Mutating a minibinder against a thioredoxin family protein

The target is a thioredoxin family protein from Bacillales.

Target sequence: MNEWTKEQFLKRLEKGDSGTLYLYTPLCGTCKVAGKMVEVLHEMFPKLSMGKADVNYLPDLAGKFQIESVPCLLLFKNGEVIEKIYAFYSVPFLYEKLTSL

Starting binder sequence: SASAMFKYQAREFIKFMRLVARRMREVAAAGESPEEREEMAMLQRMYRLFELLLQTIQEAIEEALREEARQQQ

This is the structural model for those sequences.
């Protein structure tokens, strides 16, 4: 799953894409499992635009979308961020979320 | 607790892996057309990634249990 810059993420929203942005930090203890869960979902949803980013390099986006903690999964549909997920729970839970995109 | 959360994630993921494994058996039984070989290759790649996720969760359970044991001292 590709690392995205702020510009790359915003360009996908401008194109009207649907998908996810996975936000993490290198020092986040739970991000290892959460990141692997998202990698599994990436293989299951090849039509979605899915990327990741270290939130420390995205302060403007963190402010705009009110990102309170990591791991965080931003869901966007038709170019609009529609949901923030902080509690990943399980792959089946996330799978259900992504099927509506 | 952290260990309980990871154990829940592992249980739910194992159920999902069993569904994928069943699909792989169905594709293998259906034949070896180009379409079936392509689906099998995709399912095999997905299953390998699933095994890596389960290993990651199992390691997280072990780490959480060690941390919980230290906190009881």
């Amino acid at each position: 799953m590709n690392e995205w810059t702020k510009e790359q993420f915003l360009k996908r929203l401008e194109k009207g894409d649907s998908g996810t942005l996975y936000l993490y930090t290198p020092l986040c203890g739970t991000c290892k499992v959460a990141g692997k869960m998202v990698e599994v979902l990436h293989e299951m949803f090849p039509k979605l635009s899915m990327g990741k980013a270290d939130v420390n390099y995205l302060p403007d986006l963190a402010g705009k979308f009110q990102i309170e903690s990591v791991p965080c999964l931003l869901l966007f549909k038709n170019g609009e961020v529609i949901e923030k997920i902080y509690a990943f729970y399980s792959v089946p839970f996330l799978y259900e979320k992504l099927t509506s995109l | 607790s952290a260990s309980a959360m990871f154990k829940y994630q592992a249980r739910e993921f194992i159920k999902f892996m069993r569904l994928v494994a069943r699909r792989m058996r169905e594709v293998a039984a259906a034949g070896e057309s180009p379409e079936e070989r392509e689906e099998m290759a995709m399912l095999q790649r997905m299953y390998r990634l699933f095994e890596l996720l389960l290993q990651t969760i199992q390691e997280a359970i072990e780490e959480a249990l060690r941390e919980e044991a230290r906190q009881q001292q």

However plausible they seem, the structures and binding outcomes described here are computed predictions, not measurements.

Trial 1 puts tyrosine in place of the binder's Phe6 and isoleucine in place of Phe50. Relative to the start, this makes a poorer predicted binder. The phenylalanines lie against target Val33 and against Val40 and Met44, respectively. The variant cannot be placed reliably on the target, so contacts cannot explain the loss.

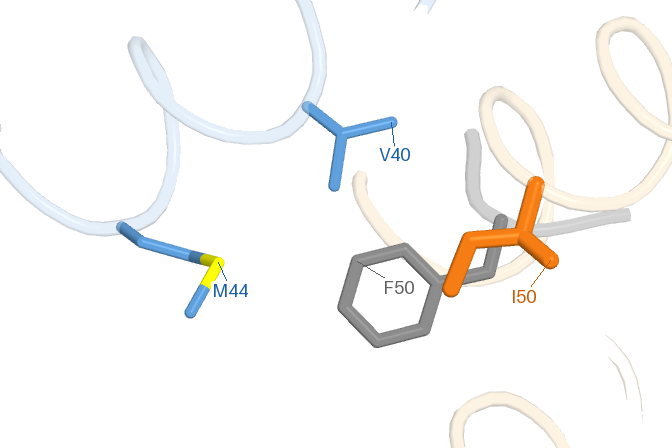
Isoleucine in place of Phe50 near target Val40 and Met44, with the old side chain gray, the new one orange and target residues blue. In every panel, a dashed line is a polar contact in that particular model; a bond that most other predictions lack is treated as absent in the text.

Trial 2 has phenylalanine in place of Gln9 and aspartate in place of Thr56. Its predicted binding underperforms the start. Gln9 hydrogen-bonds to the backbone of target Tyr89, while Thr56 touches target Lys32, Val33 and Lys36. The new arrangement is uncertain, but a phenylalanine side chain cannot supply that hydrogen bond.

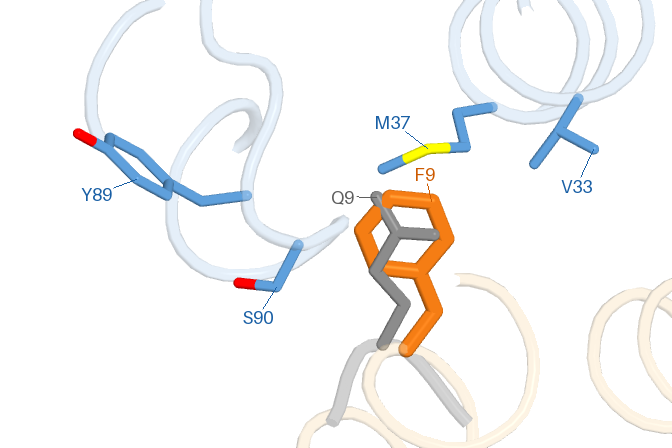
Phenylalanine in place of Gln9, with target Val33, Met37, Tyr89 and Ser90.

In trial 3, once phenylalanine is in place of Gln9 and methionine in place of Phe13, the binder is expected to bind more loosely. Phe13 normally meets target Val91. No dependable complex emerges, and either mutation could be responsible.

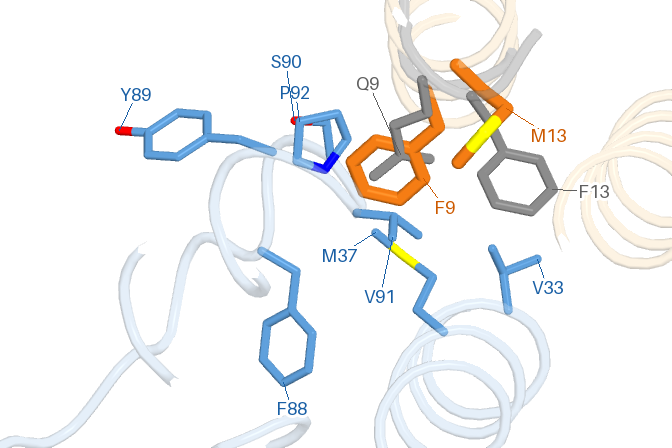
Phenylalanine in place of Gln9 and methionine in place of Phe13, near target Tyr89 and Val91.

For trial 4, with proline in place of Arg45, binding is expected to fall. Arg45, on the binder's second helix, forms a salt bridge with target Glu43. The variant's placement is unclear, but proline removes the charge and may distort the helix.

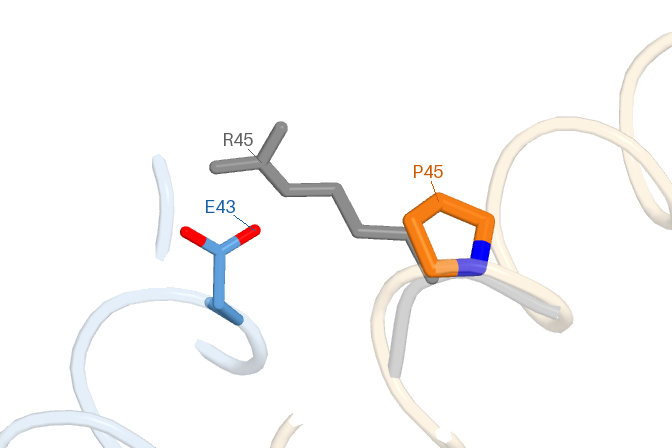
Proline in place of Arg45, overlaid on the earlier design's pose beside target Glu43.

Trial 5 checks lysine in place of Arg45, which computationally looks like a wash. Lysine keeps both the packing and the salt bridge with target Glu43, suggesting that either positive side chain serves.

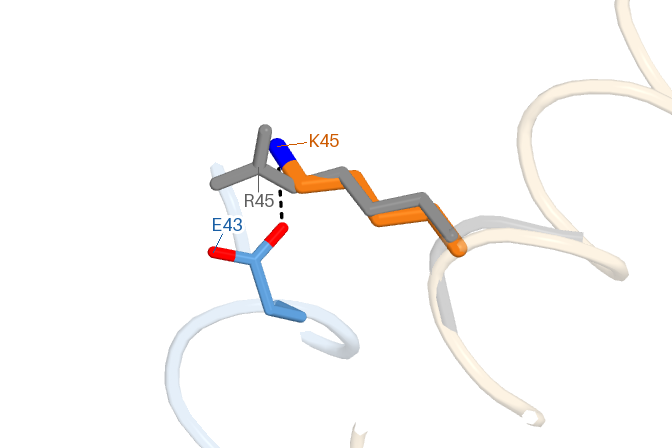
Lysine in place of Arg45, beside target Glu43.

Trial 6 puts aspartate in place of the binder's Glu32 and glutamine in place of Arg70. Relative to the start, this makes an equivalent predicted binder. The new complex is uncertain, but neither original residue, one in a loop and one on the second helix, steadily touches the target.

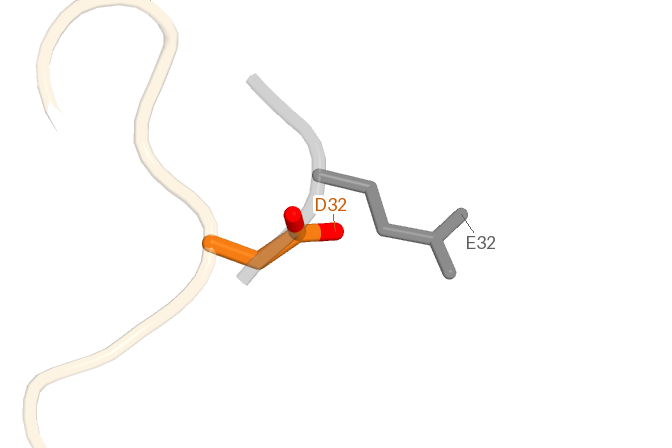
Aspartate in place of Glu32, with no target residue close enough to draw.

Trial 7 has serine in place of Thr56. Its modelled binding underperforms the start, which remains the best design so far. Serine keeps the hydroxyl but lacks a methyl group, which may help packing against target Lys32, Val33 and Lys36. Without a reliable structure, that explanation is tentative.

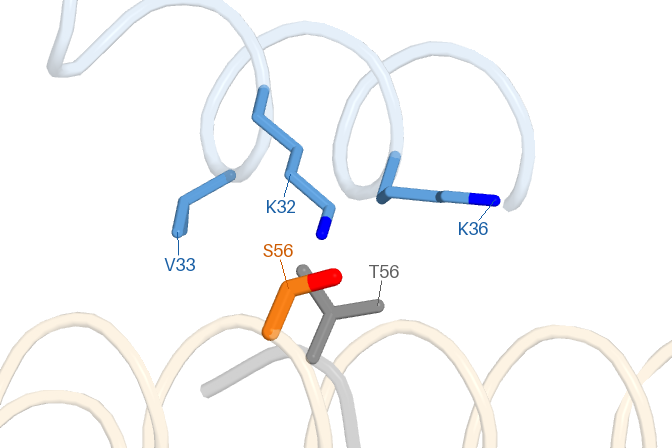
Serine in place of Thr56, with target Lys32, Val33 and Lys36.

In trial 8, once leucine is in place of Phe13, the binder is predicted to bind far more tightly, and the mutation is carried forward. Both side chains reach target Val91 from the first helix. Leucine may fit there better than a rigid ring, but contacts alone do not explain the gain: the binder's Arg45 and Thr56 actually lose some packing.

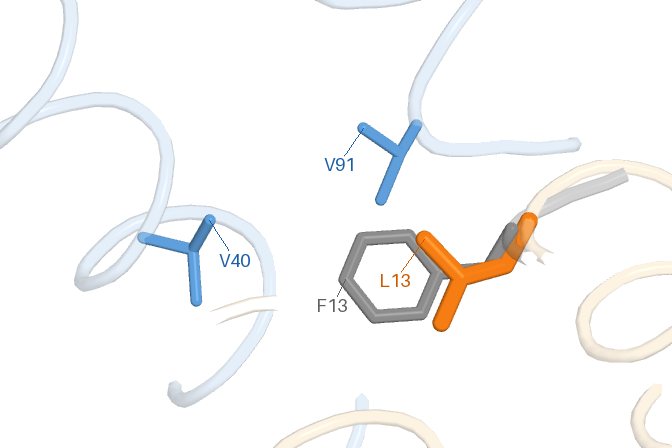
Leucine in place of Phe13, with target Val40 and Val91.

For trial 9, with tyrosine in place of Phe6 and methionine in place of Phe50, binding is expected to rise, and both are kept. Tyr6 still meets target Val33, while Met50 retains target Val40 but not Met44. Arg45 and Thr56 recover their packing, although Phe16 and Leu53 lose some. Since trial 1 also has Tyr6, flexible methionine may suit position 50 better than isoleucine, but position 13 differs too.

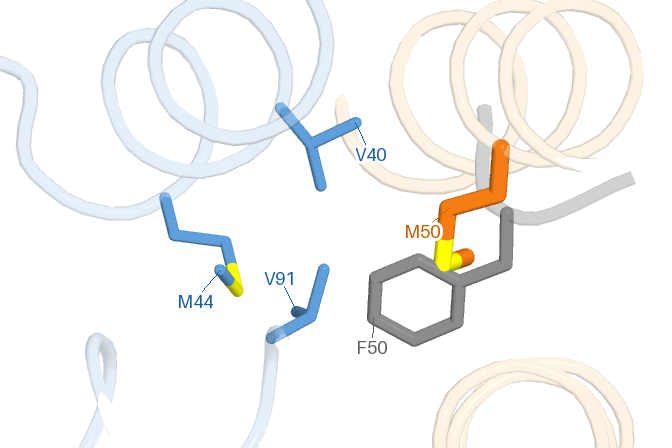
Methionine in place of Phe50, with target Val40, Met44 and Val91.

Trial 10 checks tyrosine in place of Ile57, which looks like a large predicted downgrade. Both residues contact target Val33. Binder Thr56 gains a hydrogen bond to target Lys36, but binder Tyr8 leaves target Tyr89. The bulkier ring may shift how the helices sit.

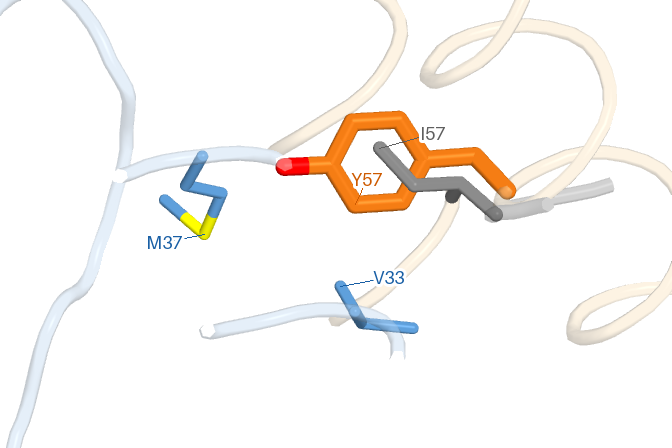
Tyrosine in place of Ile57, with target Val33 and Met37.

Trial 11 puts arginine in place of Leu13. Relative to the best design so far, this makes a much poorer predicted binder. Its bound position is unresolved, but burying a charge where leucine meets the target's nonpolar Val91 is probably costly.

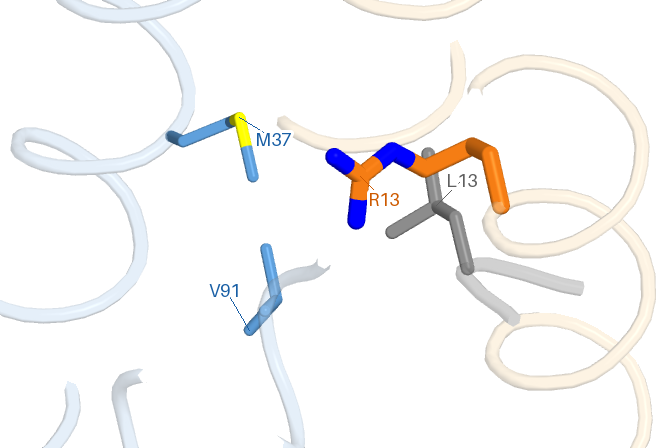
Arginine in place of Leu13, with target Met37 and Val91.

Trial 12 has leucine in place of Arg45. Its computed binding underperforms the best design so far. Leucine only grazes target Glu43 and cannot form the salt bridge, a likely cause of the decline. Packing also shifts elsewhere, with binder Thr56 and Ile57 losing target Val33.

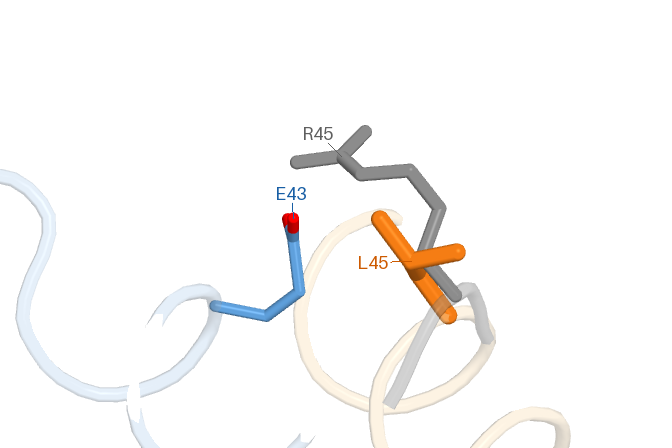
Leucine in place of Arg45, beside target Glu43.

In trial 13, once arginine is in place of Tyr8 and valine in place of Met50, the binder is predicted to bind far more loosely. Arg8 loses tyrosine's contact with target Tyr89. Val50 still reaches target Val40, but binder Phe16 slips off target Val91 and Pro92. Weaker packing along this target loop may explain the drop, though neither mutation is isolated.

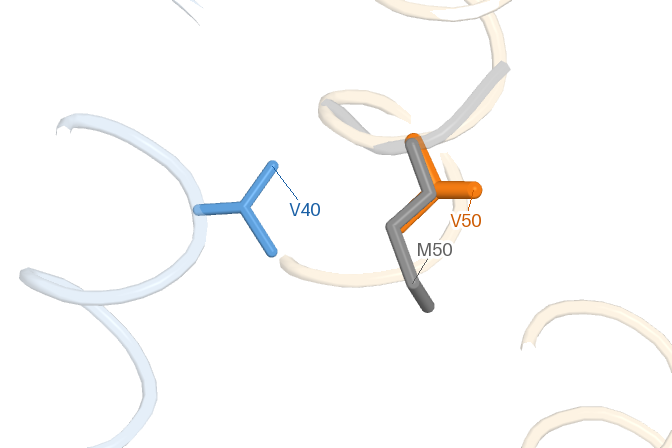
Valine in place of Met50, beside target Val40.

For trial 14, with histidine in place of Tyr8 and tyrosine in place of Phe16, binding is expected to fall. Tyr16 keeps phenylalanine's partners and adds target Tyr95, whereas His8 merely brushes target Tyr89 and Ser90. The cost could come from the smaller ring at position 8 or the added hydroxyl at 16.

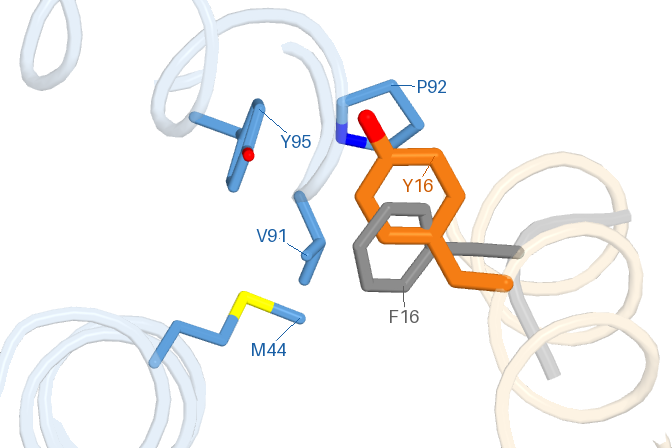
Tyrosine in place of Phe16, with target Met44, Val91, Pro92 and Tyr95.

Trial 15 checks lysine in place of Glu12 and isoleucine in place of Phe16. The prediction looks like a draw, and neither is kept. Lys12 retains target Ser90 and adds Pro92, while Ile16 retains target Val91 and Pro92 but loses Met44. Gains and losses may cancel.

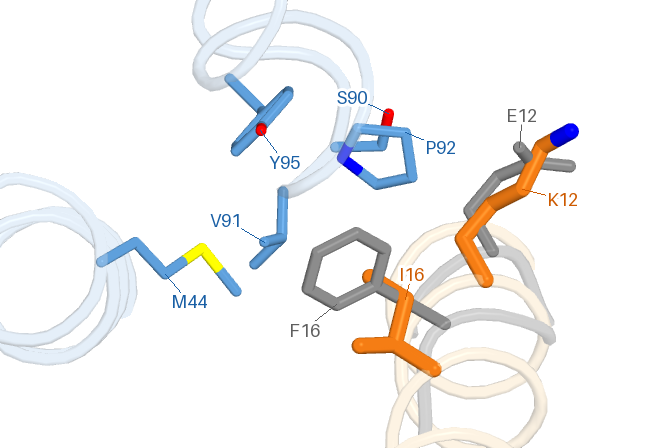
Isoleucine in place of Phe16 and lysine in place of Glu12, near target Met44, Ser90, Val91 and Pro92.

Trial 16 puts tyrosine in place of Met46 and aspartate in place of Leu52. Relative to the best design so far, this makes a better predicted binder, and both are carried forward. Tyr46, like methionine, rests on target Glu43 and Met44. Where Leu52 hardly reaches target Lys36, Asp52 forms a salt bridge, and binder Thr56 gains a hydrogen bond to the same lysine. This pairing plausibly helps, though Tyr46 may also contribute.

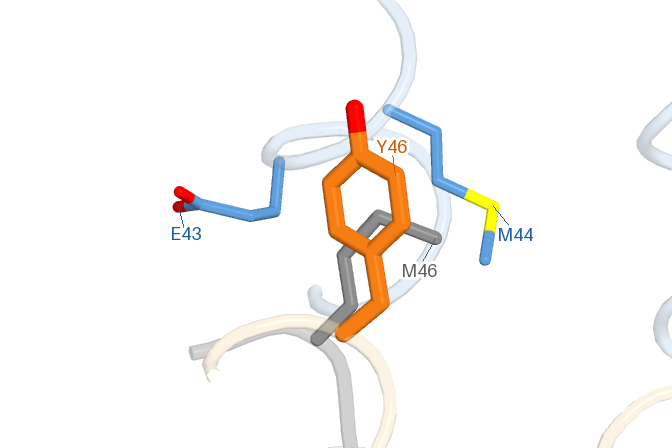
Tyrosine in place of Met46, with target Glu43 and Met44.

Trial 17 has tyrosine in place of Arg45 and asparagine in place of Glu59. Its predicted binding parallels the best design so far, which stays unchanged. Tyr45 trades the salt bridge with target Glu43 for a hydrogen bond and packing, which may compensate. Asn59 gives up only a faint contact with target Lys32.

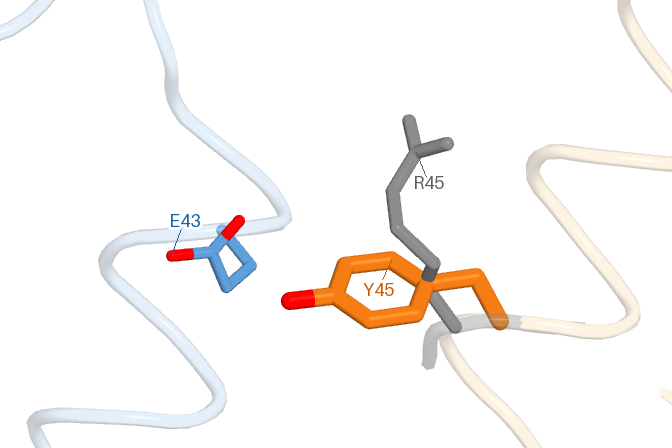
Tyrosine in place of Arg45, beside target Glu43.

In trial 18, once tyrosine is in place of Met50 and glutamine in place of Asp52, the binder is expected to bind much more loosely. Tyr50 keeps contact with target Val40 and Met44, but target Lys36 loses both its salt bridge and its hydrogen bond to binder Thr56. Those losses, crowding by the ring, or both may be responsible.

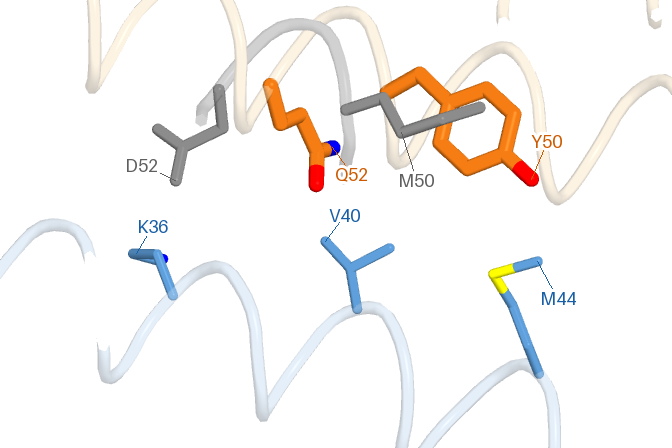
Tyrosine in place of Met50 and glutamine in place of Asp52, with target Lys36, Val40 and Met44.

The best design overall comes from trial 16 and differs from the start by Tyr6, Leu13, Tyr46, Met50 and Asp52. Its interface is modelled with confidence, and its predicted binding is far better than the start's.

Final binder sequence: SASAMYKYQARELIKFMRLVARRMREVAAAGESPEEREEMAMLQRYYRLMEDLLQTIQEAIEEALREEARQQQ

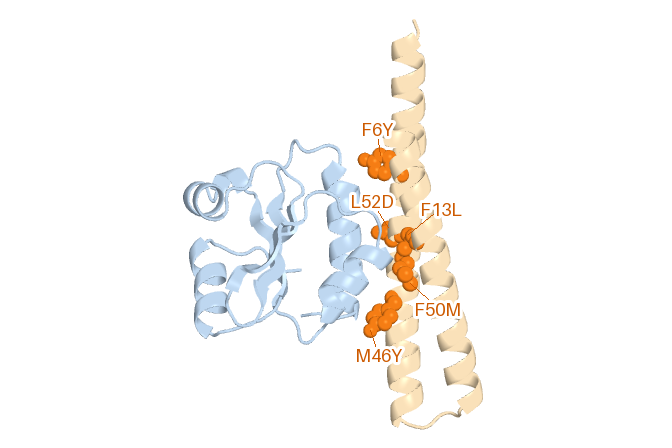
The final complex, with the target pale blue, the binder pale orange and side chains that differ from the start as orange spheres.

The predictions favor a binder that covers the target's nonpolar surface and pairs with the charges beside it. On the first helix, the clearest preference is leucine at position 13, against target Val91. Around it, the favored design keeps Phe16 against target Met44, Val91, Pro92 and Tyr95, an aromatic ring at position 6 against target Val33, and Gln9 to hydrogen-bond with the backbone of target Tyr89.

On the second helix, the predictions favor nonpolar Met50, Leu53 and Ile57 across target Val33, Met37, Val40 and Met44, with Tyr46 alongside. Target Lys36 appears well served by Asp52 and Thr56, and target Glu43 by a side chain at position 45 that offers a salt bridge or hydrogen bond.

They disfavor arginine at binder position 13, proline or leucine at 45, serine at 56 and tyrosine at 57. Replacing Tyr8, Gln9 or Asp52, or putting isoleucine, valine or tyrosine at 50, also looks unfavorable, though that evidence comes only from paired mutations.